**Swapping side chains on a small protein bound to the strand edge of a WD40 domain**

The site considered here poses a mixed chemical problem. The target is the WD40 repeat-containing protein SMU1 from Cytophagales, and the sequence used may be only one domain of it. WD40 repeats typically fold into a ring of β-sheet blades. At this site the target presents a strand, roughly H180 to N188, whose backbone can pair with a strand from a partner. Beside it lie nonpolar side chains, among them I174, I176, V182 and V184, and around these sit charged and polar groups: K163, K168, H169, D179 and E186. A binder has to satisfy the backbone, cover the greasy surface and still place suitable groups against the polar rim. No laboratory measurement informs what follows; the structures and the effects on binding are all computational predictions.

The target chain was: MVATGDGVLVVLDIEERSPVRHVKISEQSLRVLAVSPDKGQVSVGASDNLVKVFDLKNWKPLARMEGHNKSVFALAYSPDGKRIISGGRDAQLKFWDTENFEEQKNIAAHMYAINFLSFREDGKYFVTCSMDKSMKIWDYEAFRLLKVIDKARFVGHGTSINKVLWTKHNNQVIAISDDHTVSVWEINIGQ

The binder was a single chain of 64 residues, with one strand followed by helices. It began as: MEIELLERLRVGDDLGAAFEALRWLNSDDPSRDAQEEEVLRRLEGMSDRFRELFREMRREAARR

Predicted structure:
């Protein structure tokens, strides 16, 4: 699947390497996609401040989730499939139910835009990164901030952190920043 | 909780390509190994250090 700047999602046939479907989702730029094969869902965050959810197989609309007041840049399904987590330019982190699509929690998580988020493989923790130059480690079940990783407390980045990934291989977090560097972090959380 | 910076390295001007390579590496896609040369070729503009890190992580991922 390929998202375009004019709000159209292009669905591709991998075997034929050709477009199968064009889905008009928004009048504004699509910013992020998240897929849950187990839930049969695909979610789209866009510059229209919405998260829209579709059936993965037939692309019928399932939800139009309102709540953010600026562009949505970050989107992920929890590994257990029960929630969608969204973040964006309004610096709000929102948690949505994947069955009724109601907002379950909102956290003023960062000082500026939330650019990306990534779960640890077991789903117990996730990391966010932000224009505020920090990464934050969260306890998913408790909705609680555990740690801030920034330049004041660690040898962090001095500019916006654009992407973050909690890896499966080494239980590490990798961050990519506008300073054109990658940082690799080992995160050891007790028992 | 213990947090340690293990490495910080320059990747070049195409941050998007760097991120997509890392997402590819983190994928459970069975075709991941067959795509390694193509992914490395697309990273040609990246620093030698980043490309070596990528290859090292690729080897570690293959052992899991």
């Amino acid at each position: 699947m390929v998202a375009t700047g004019d709000g159209v999602l292009v669905v591709l046939d991998i075997e034929e390497r050709s477009p199968v479907r064009h889905v008009k989702i928004s009048e504004q730029s699509l910013r992020v996609l998240a897929v849950s094969p187990d839930k049969g869902q695909v979610s789209v965050g866009a510059s229209d401040n919405l998260v829209k959810v579709f059936d993965l197989k037939n692309w019928k609309p399932l939800a139009r989730m309102e709540g953010h007041n600026k562009s949505v840049f970050a989107l992920a399904y929890s590994p257990d499939g029960k929630r969608i987590i969204s973040g964006g330019r309004d610096a709000q982190l929102k948690f949505w139910d994947t069955e009724n699509f109601e907002e379950q929690k909102n956290i003023a998580a960062h000082m500026y835009a939330i650019n990306f988020l990534s779960f640890r493989e077991d789903g117990k923790y996730f990391v966010t990164c932000s224009m505020d130059k920090s990464m934050k480690i969260w306890d998913y079940e408790a909705f609680r901030l555990l740690k801030v990783i920034d330049k004041a407390r660690f040898v962090g980045h001095g500019t916006s952190i654009n992407k973050v990934l909690w890896t499966k291989h080494n239980n590490q977090v990798i961050a990519i920043s506008d300073d054109h560097t990658v940082s690799v972090w080992e995160i050891n959380i007790g028992q | 909780m213990e947090i340690e910076l293990l490495e910080r390295l320059r990747v070049g001007d195409d941050l998007g390509a760097a991120f997509e390579a890392l997402r590819w590496l983190n994928s459970d896609d069975p075709s991941r190994d067959a795509q390694e040369e193509e992914v490395l070729r697309r990273l040609e503009g990246m620093s030698d250090r980043f490309r070596e890190l990528f290859r090292e992580m690729r080897r570690e991922a293959a052992r899991r």

In the starting model, the binder's strand lay along the target's strand. Backbone hydrogen bonds joined binder E2 to target N188, E4 to E186, L6 and E7 to V184, L9 to V182, and V11 to H180. Binder I3 and L5 covered nonpolar target side chains near W185, while R8 formed a salt bridge with target D179. The first helix placed L15, F19 and L22 over the region around I174 and I176, and N26 near the loop at K168. The third helix added F50, L53, M57 and A61. Each variant below was built on the template, meaning the best design up to that point.

The first variant carried A61->V. A61 sat on the third helix of the binder, where its small side chain rested against target H169. With V61 in place, predicted binding to the target was much stronger than for the template. V61 still rested against H169, and the neighboring binder residue E60 now formed a hydrogen bond to that histidine, although a backbone hydrogen bond from L25 to H169 disappeared. Valine is larger than alanine and equally nonpolar, so fuller coverage of H169 was a likely contributor. V61 was carried into the template.

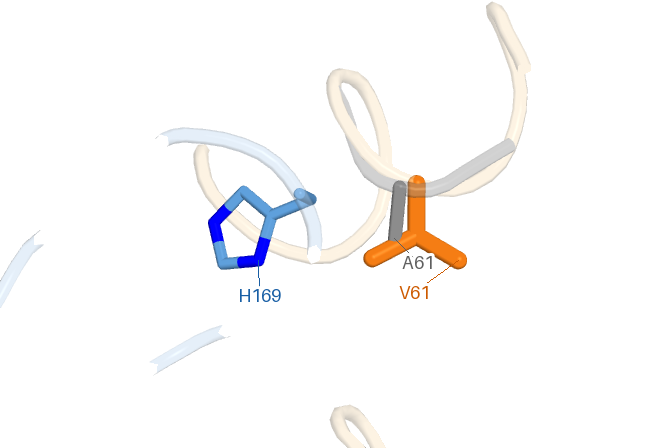
Close-up of A61->V beside target H169, with the old side chain in gray, the new one in orange and the target residue in blue. Dashes in these pictures mark polar contacts in a single prediction; the discussion ignores those that don't recur across predictions.

The next variant combined E2->K, L9->S, R23->K and E38->D. E2 and L9 belonged to the binder's strand and were joined through their backbones to target N188 and V182. R23, on the first helix, only brushed target L165, and E38, on the second, was barely in reach of target R17. Where these four swaps were made, the binder's predicted affinity slipped. Both strand pairings survived, and K23 stayed close to L165, but D38 had no steady contact with the target. Elsewhere, N26 lost its hydrogen bond to the backbone of W166, and E60 lost those to H169 and N170. These losses may have contributed, but the set does not show which swap was responsible. The template was unchanged.

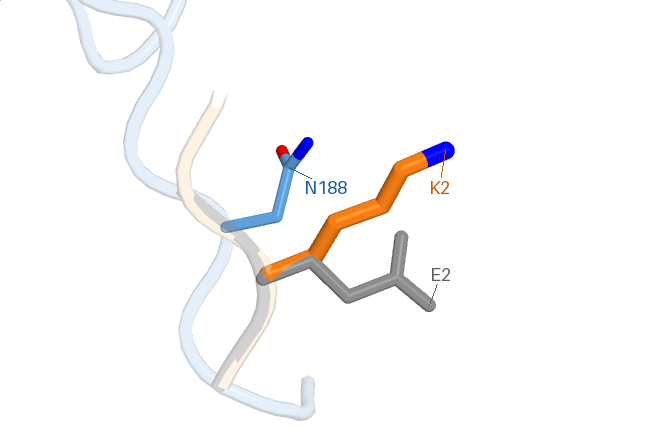
Close-up of E2->K, with target N188.

N26->D was then made alone. On the first helix, N26 lay against target L165, T167 and K168, and its side chain formed hydrogen bonds to the backbone of W166 and K168. The swap's effect on predicted binding was unfavorable. D26 kept the bond to the backbone of K168 and gained contact with H169, including a hydrogen bond from its own backbone, but the bond to W166 was gone. E60 also lost its contacts with H169. With contacts both gained and lost, the model did not settle why the balance fell on the weaker side. N26 was retained.

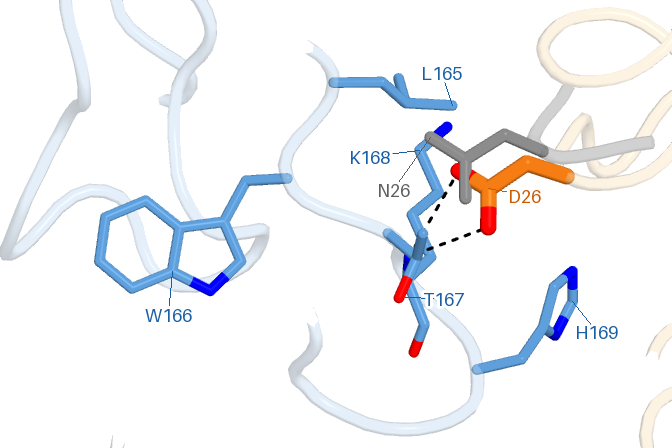
Close-up of N26->D, with target L165, W166, T167, K168 and H169.

E7->A replaced an acidic strand residue of the binder whose listed contact was a backbone hydrogen bond with target V184. This variant behaved as a compromised binder in the predictions. Yet A7 preserved the backbone bond and rested its side chain against V184. The contacts that vanished were those of E60 with H169, well away from the swap in sequence. Nothing at position 7 itself explained the weaker prediction, and E7 stayed in the template.

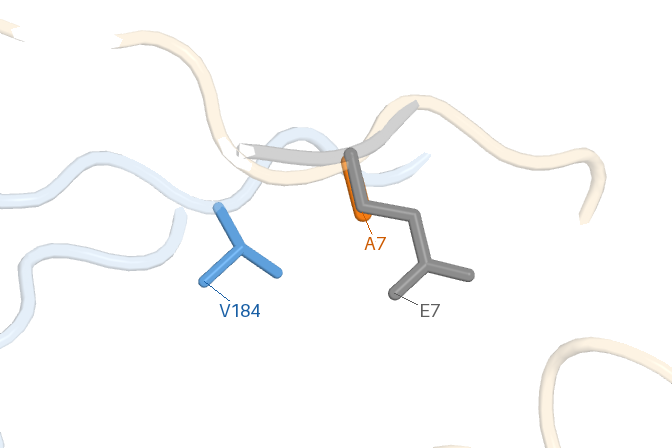
Close-up of E7->A, with target V184.

A broader variant brought together L5->V, L6->R, R8->L and L22->Y. In the template, L5 covered V155, S183 and W185 on the target. L6 lay against Q172, V184 and E186 while pairing through its backbone with V184. R8 formed a salt bridge with D179 and hydrogen bonds to T181 and the backbone of G156, and L22 covered I174. Predicted binding to the target was reduced, tentatively but by a large margin. The model could not place this variant reliably, so no new contacts can be described. The set put a charge at a largely nonpolar position and removed the charge that had faced D179; either change could plausibly have hurt, but neither was tested separately. The template remained as before.

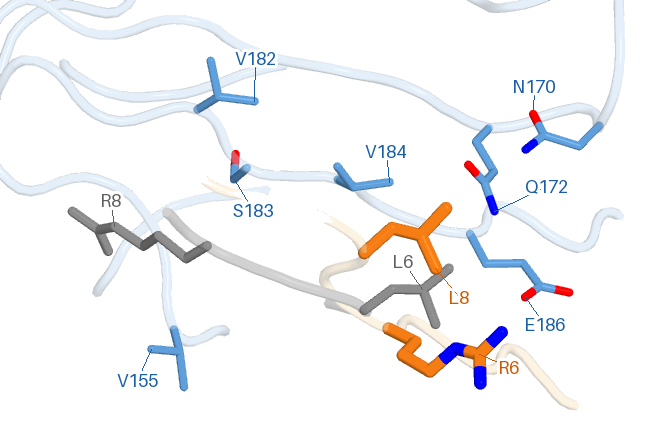
Close-up of R8->L and L6->R, with the variant laid onto the earlier design's pose and target V155, N170, Q172, V182, S183, V184 and E186 shown.

L9->M and R10->P were introduced together near the end of the binder's strand. L9 paired through its backbone with target V182; R10 merely brushed H180 and T181. The result was a predicted gain in affinity. M9 kept the pairing with V182, P10 stayed near the same two residues, and V11 now rested against H180. L6 lost its contact with Q172, and E60 its hydrogen bond to H169. Proline limits backbone hydrogen bonding, but R10 had made no such bond to the target, which may be why the swap was tolerated. The contacts did not otherwise account for the gain, and the two swaps were not separated. Both M9 and P10 entered the template.

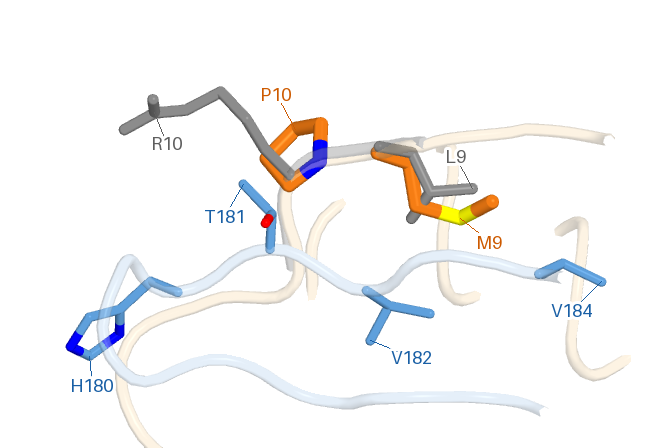
Close-up of L9->M and R10->P, with target H180, T181, V182 and V184.

V11->T and L15->F changed the loop after the strand and the start of the first helix. V11 paired through its backbone with H180 and lay against H180 and V182. L15 covered target I176 and H180. With both swaps in place, predicted binding was much weaker than for the template. T11 retained the pairing, added a side-chain hydrogen bond to the backbone of H180, and touched T181 and V182. F15 still met I176 and H180 and also reached N162. N26 lost its bond to the backbone of W166, and E60 its bond to N170. The larger phenylalanine may have fitted poorly, but the pair leaves this unresolved. V11 and L15 were kept.

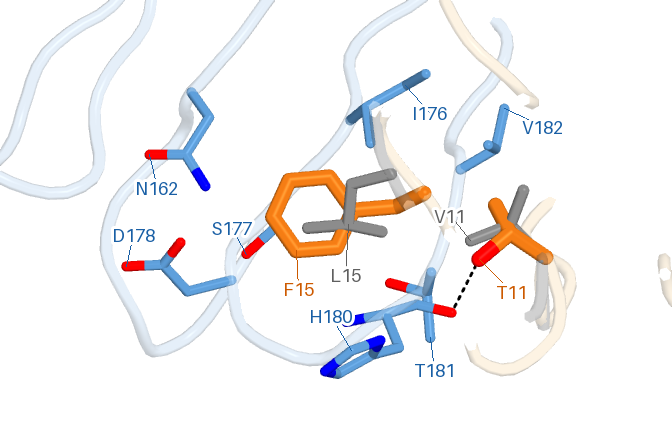
Close-up of L15->F and V11->T, with target N162, I176, S177, D178, H180, T181 and V182.

E2->S returned to the first residue of the binder's strand, where E2 paired through its backbone with target N188. The predicted affinity was preserved. S2 kept that pairing and added a hydrogen bond to N188, while neighboring M1 lost contact with I137 and I187. A small polar gain offset by a nonpolar loss would fit the level result. The template still carried E2.

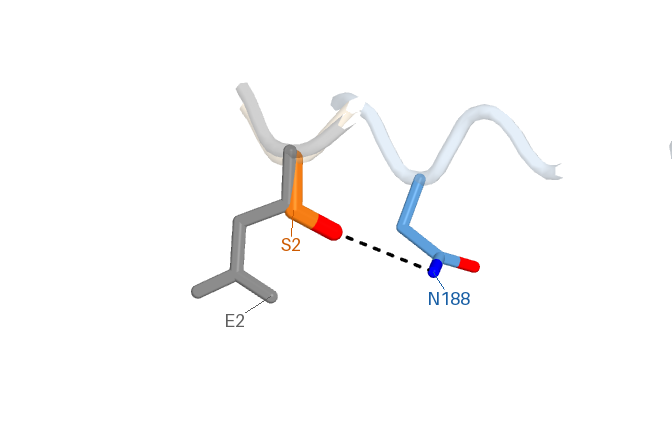
Close-up of E2->S, with target N188.

F19->D altered the middle of the first helix, where the aromatic ring of F19 lay against target F116, K163 and I176. Its effect on predicted binding was strongly unfavorable. D19 touched only K163; contact with F116 and I176 was lost, although L22 moved into contact with I176. N26 also gave up its bond to the backbone of W166. A small, charged side chain is poorly suited to nonpolar neighbors, and its nearness to a lysine apparently did not compensate. F19 remained.

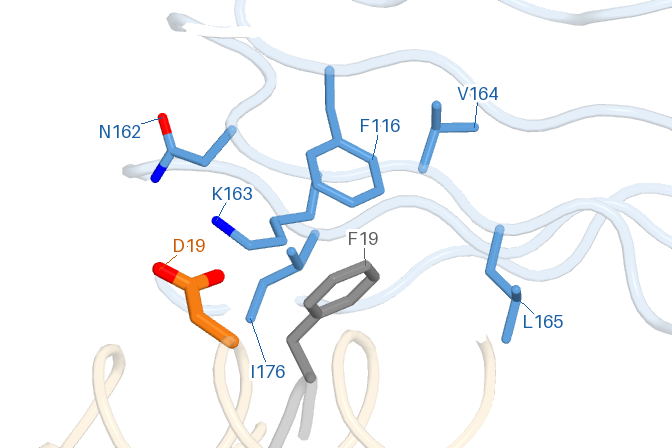
Close-up of F19->D, with target F116, N162, K163, V164, L165 and I176.

E7->A was made again, now on the template containing M9 and P10. E7 still paired through its backbone with V184. This time the variant behaved as a binder equivalent to the template in the predictions. A7 again kept the pairing and touched V184, while L6 regained contact with Q172 and M9 met V182. The earlier loss therefore did not carry over to this background, though the contacts do not establish why. E7 was left in place.

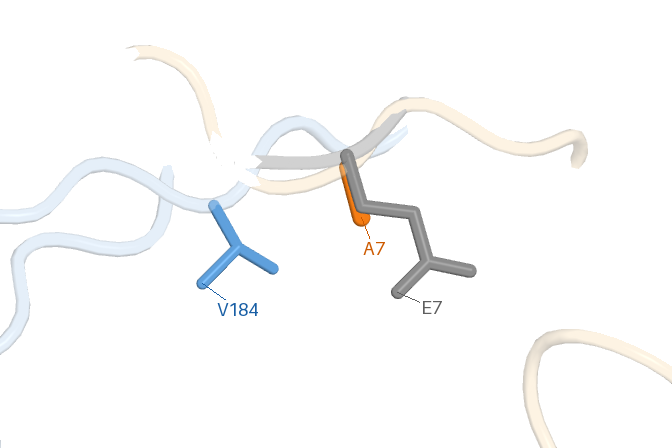
Close-up of E7->A on the later template, with target V184.

M9->V tested a shorter, branched side chain on the binder's strand, where M9 paired through its backbone with V182. Predicted binding was unchanged, tentatively. V9 maintained the pairing, and L6 regained contact with Q172, while N26 lost its bond to the backbone of W166. Since the position's listed contact came from the backbone, a change from one nonpolar side chain to another might be expected to matter little. M9 stayed.

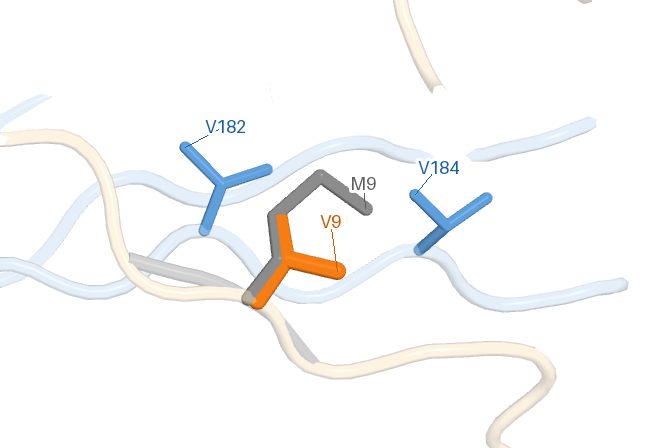
Close-up of M9->V, with target V182 and V184.

Another variant combined E4->D, E7->F, L15->A and R64->M. E4 paired with target E186 through the backbone despite the like charges nearby, and E7 paired with V184. L15 covered I176 and H180, and R64 touched H169 and formed a hydrogen bond to its backbone. The prediction was a large loss in affinity. D4 and F7 kept their pairings, and F7 also lay against V184. A15, however, only grazed I176, and M64 touched H169 without the hydrogen bond. G12 lost its backbone bond to H180 as well. The smaller side chain at position 15 probably left nonpolar surface uncovered, but its share of the loss was not isolated. None of the four was adopted.

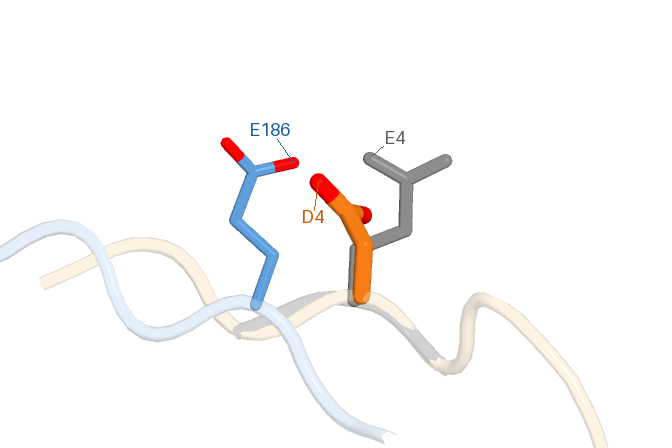
Close-up of E4->D, with target E186.

G12->T and N26->F were then paired. G12, in the loop after the strand, formed a backbone hydrogen bond to H180; N26 made its side-chain bonds to the backbone of W166 and K168. With the two swaps in place, predicted binding was much weaker than for the template. T12 barely met H180 and lost the backbone bond. F26 lay against L165, T167 and H169 but made neither of the former hydrogen bonds. Phenylalanine's side chain cannot replace those polar contacts, a plausible part of the loss, though G12->T may have contributed too. Both original residues were retained.

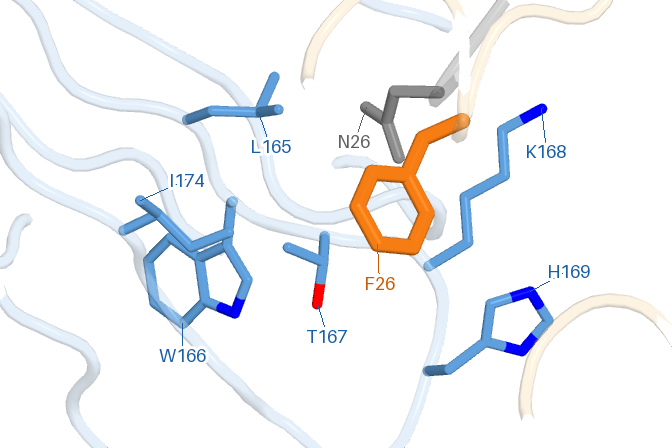
Close-up of N26->F, with target L165, W166, T167, K168, H169 and I174.

The following variant carried A18->K, R23->F, F50->W and L53->M. A18 and R23 only grazed target I176 and L165, whereas F50 covered V182 and L53 covered V184 from the third helix. Where these swaps were made, predicted affinity slipped far below that of the template. The model gave no dependable placement, so the new contacts and the cause remain unknown. The template was not altered.

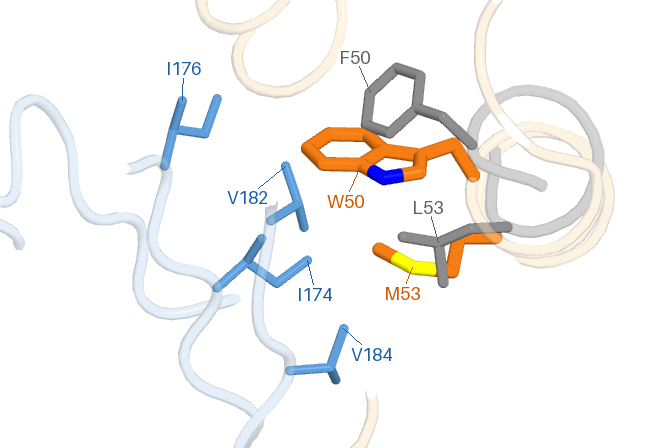
Close-up of L53->M and F50->W, with the variant laid onto the earlier design's pose and target I174, I176, V182 and V184 shown.

L15->K isolated a change at position 15, where L15 covered I176 and H180. The effect on predicted binding was unfavorable. K15 still touched both residues and gained a hydrogen bond to N162 and a salt bridge with D178. Meanwhile, N26 lost its bond to the backbone of W166, and E60 its bond to N170. The new polar contacts apparently did not repay the cost of placing a charge where a nonpolar side chain had been. L15 was kept.

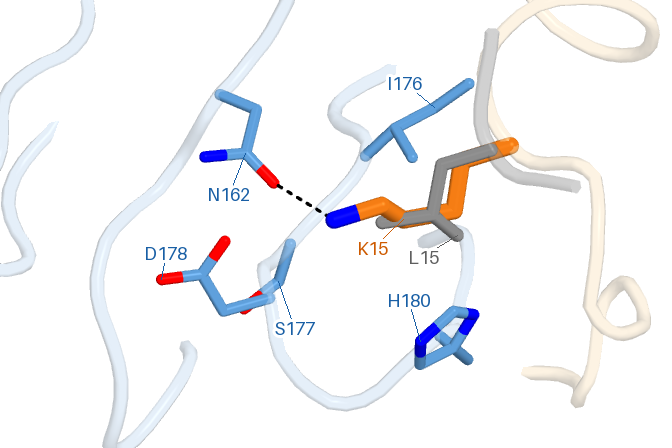
Close-up of L15->K, with target N162, I176, S177, D178 and H180.

E7->A, M9->V, L22->F and N26->D were next combined. E7 and M9 paired through their backbones with V184 and V182, L22 covered I174, and N26 bonded to the backbone of W166 and K168. This variant behaved as an improved binder in the predictions. A7 and V9 kept their pairings. F22 touched I174, I176 and V182, and D26 formed side-chain hydrogen bonds to the backbone of K168 and H169, though no longer to W166. The larger aromatic ring at position 22 may have helped by covering more nonpolar surface, but L22->F was never tested alone, so the gain belongs to the set. All four swaps joined the template.

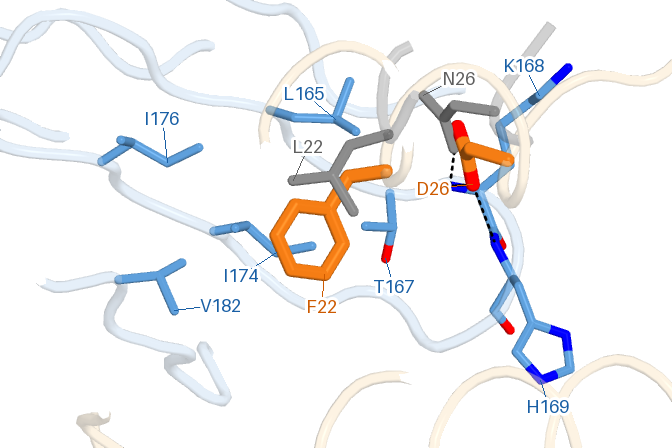
Close-up of N26->D and L22->F, with target L165, T167, K168, H169, I174, I176 and V182.

F19->L replaced the aromatic residue with a smaller nonpolar one. In this template, F19 lay against F116, K163, V164 and I176. Predicted binding was reduced, tentatively but by a large margin. L19 held on to K163 and I176 but lost F116 and V164. L6 also lost contact with W185, and R8 its hydrogen bond to T181. Being nonpolar was evidently not sufficient here; the size and aromatic character of phenylalanine probably mattered. F19 was retained.

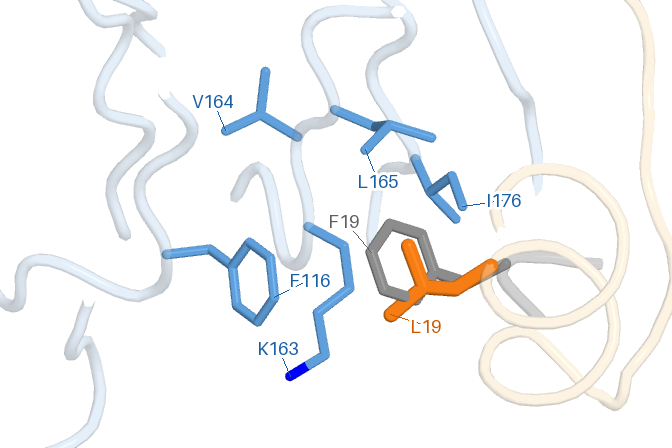
Close-up of F19->L, with target F116, K163, V164, L165 and I176.

The best design overall was therefore the variant that combined A7, V9, F22 and D26 with the earlier V61, M9->V having replaced the methionine, and with P10 retained. Its predicted binding was far stronger than that of the starting design. Its sequence was: MEIELLARVPVGDDLGAAFEAFRWLDSDDPSRDAQEEEVLRRLEGMSDRFRELFREMRREVARR

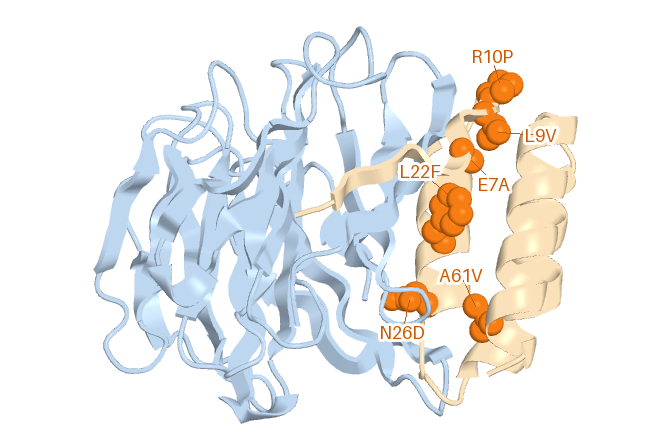
The whole final complex, with the target in pale blue, the binder in pale orange and the side chains that differ from the start as orange spheres.

Taken together, the predictions favored a binder whose strand stayed paired with the target's strand from H180 to N188. Along that strand, side chains at positions 2, 7 and 9 allowed some variation: serine at 2 was neutral, alanine at 7 depended on the background, and methionine and valine at 9 were equivalent in the one direct comparison. Pairing alone was not enough, because several weaker variants retained it. The clearest side-chain requirement was at position 19, where phenylalanine was favored over both aspartate and leucine. Position 15 favored leucine over lysine; alanine and phenylalanine there appeared only in weaker combinations. Position 61 favored valine over alanine against H169. At position 22, phenylalanine looked promising over I174, I176 and V182, but only as part of a set. Position 26 seemed to suit a short polar side chain near the backbone of K168, with aspartate dependent on its companions. The predictions advised against placing charge on the nonpolar patch, shrinking the aromatic group at 19, or assuming that a new salt bridge would repay lost nonpolar character. Keeping L5, L6, R8, G12, F50 and L53 was the cautious choice, since changes there occurred only in losing combinations and their separate effects remain unknown.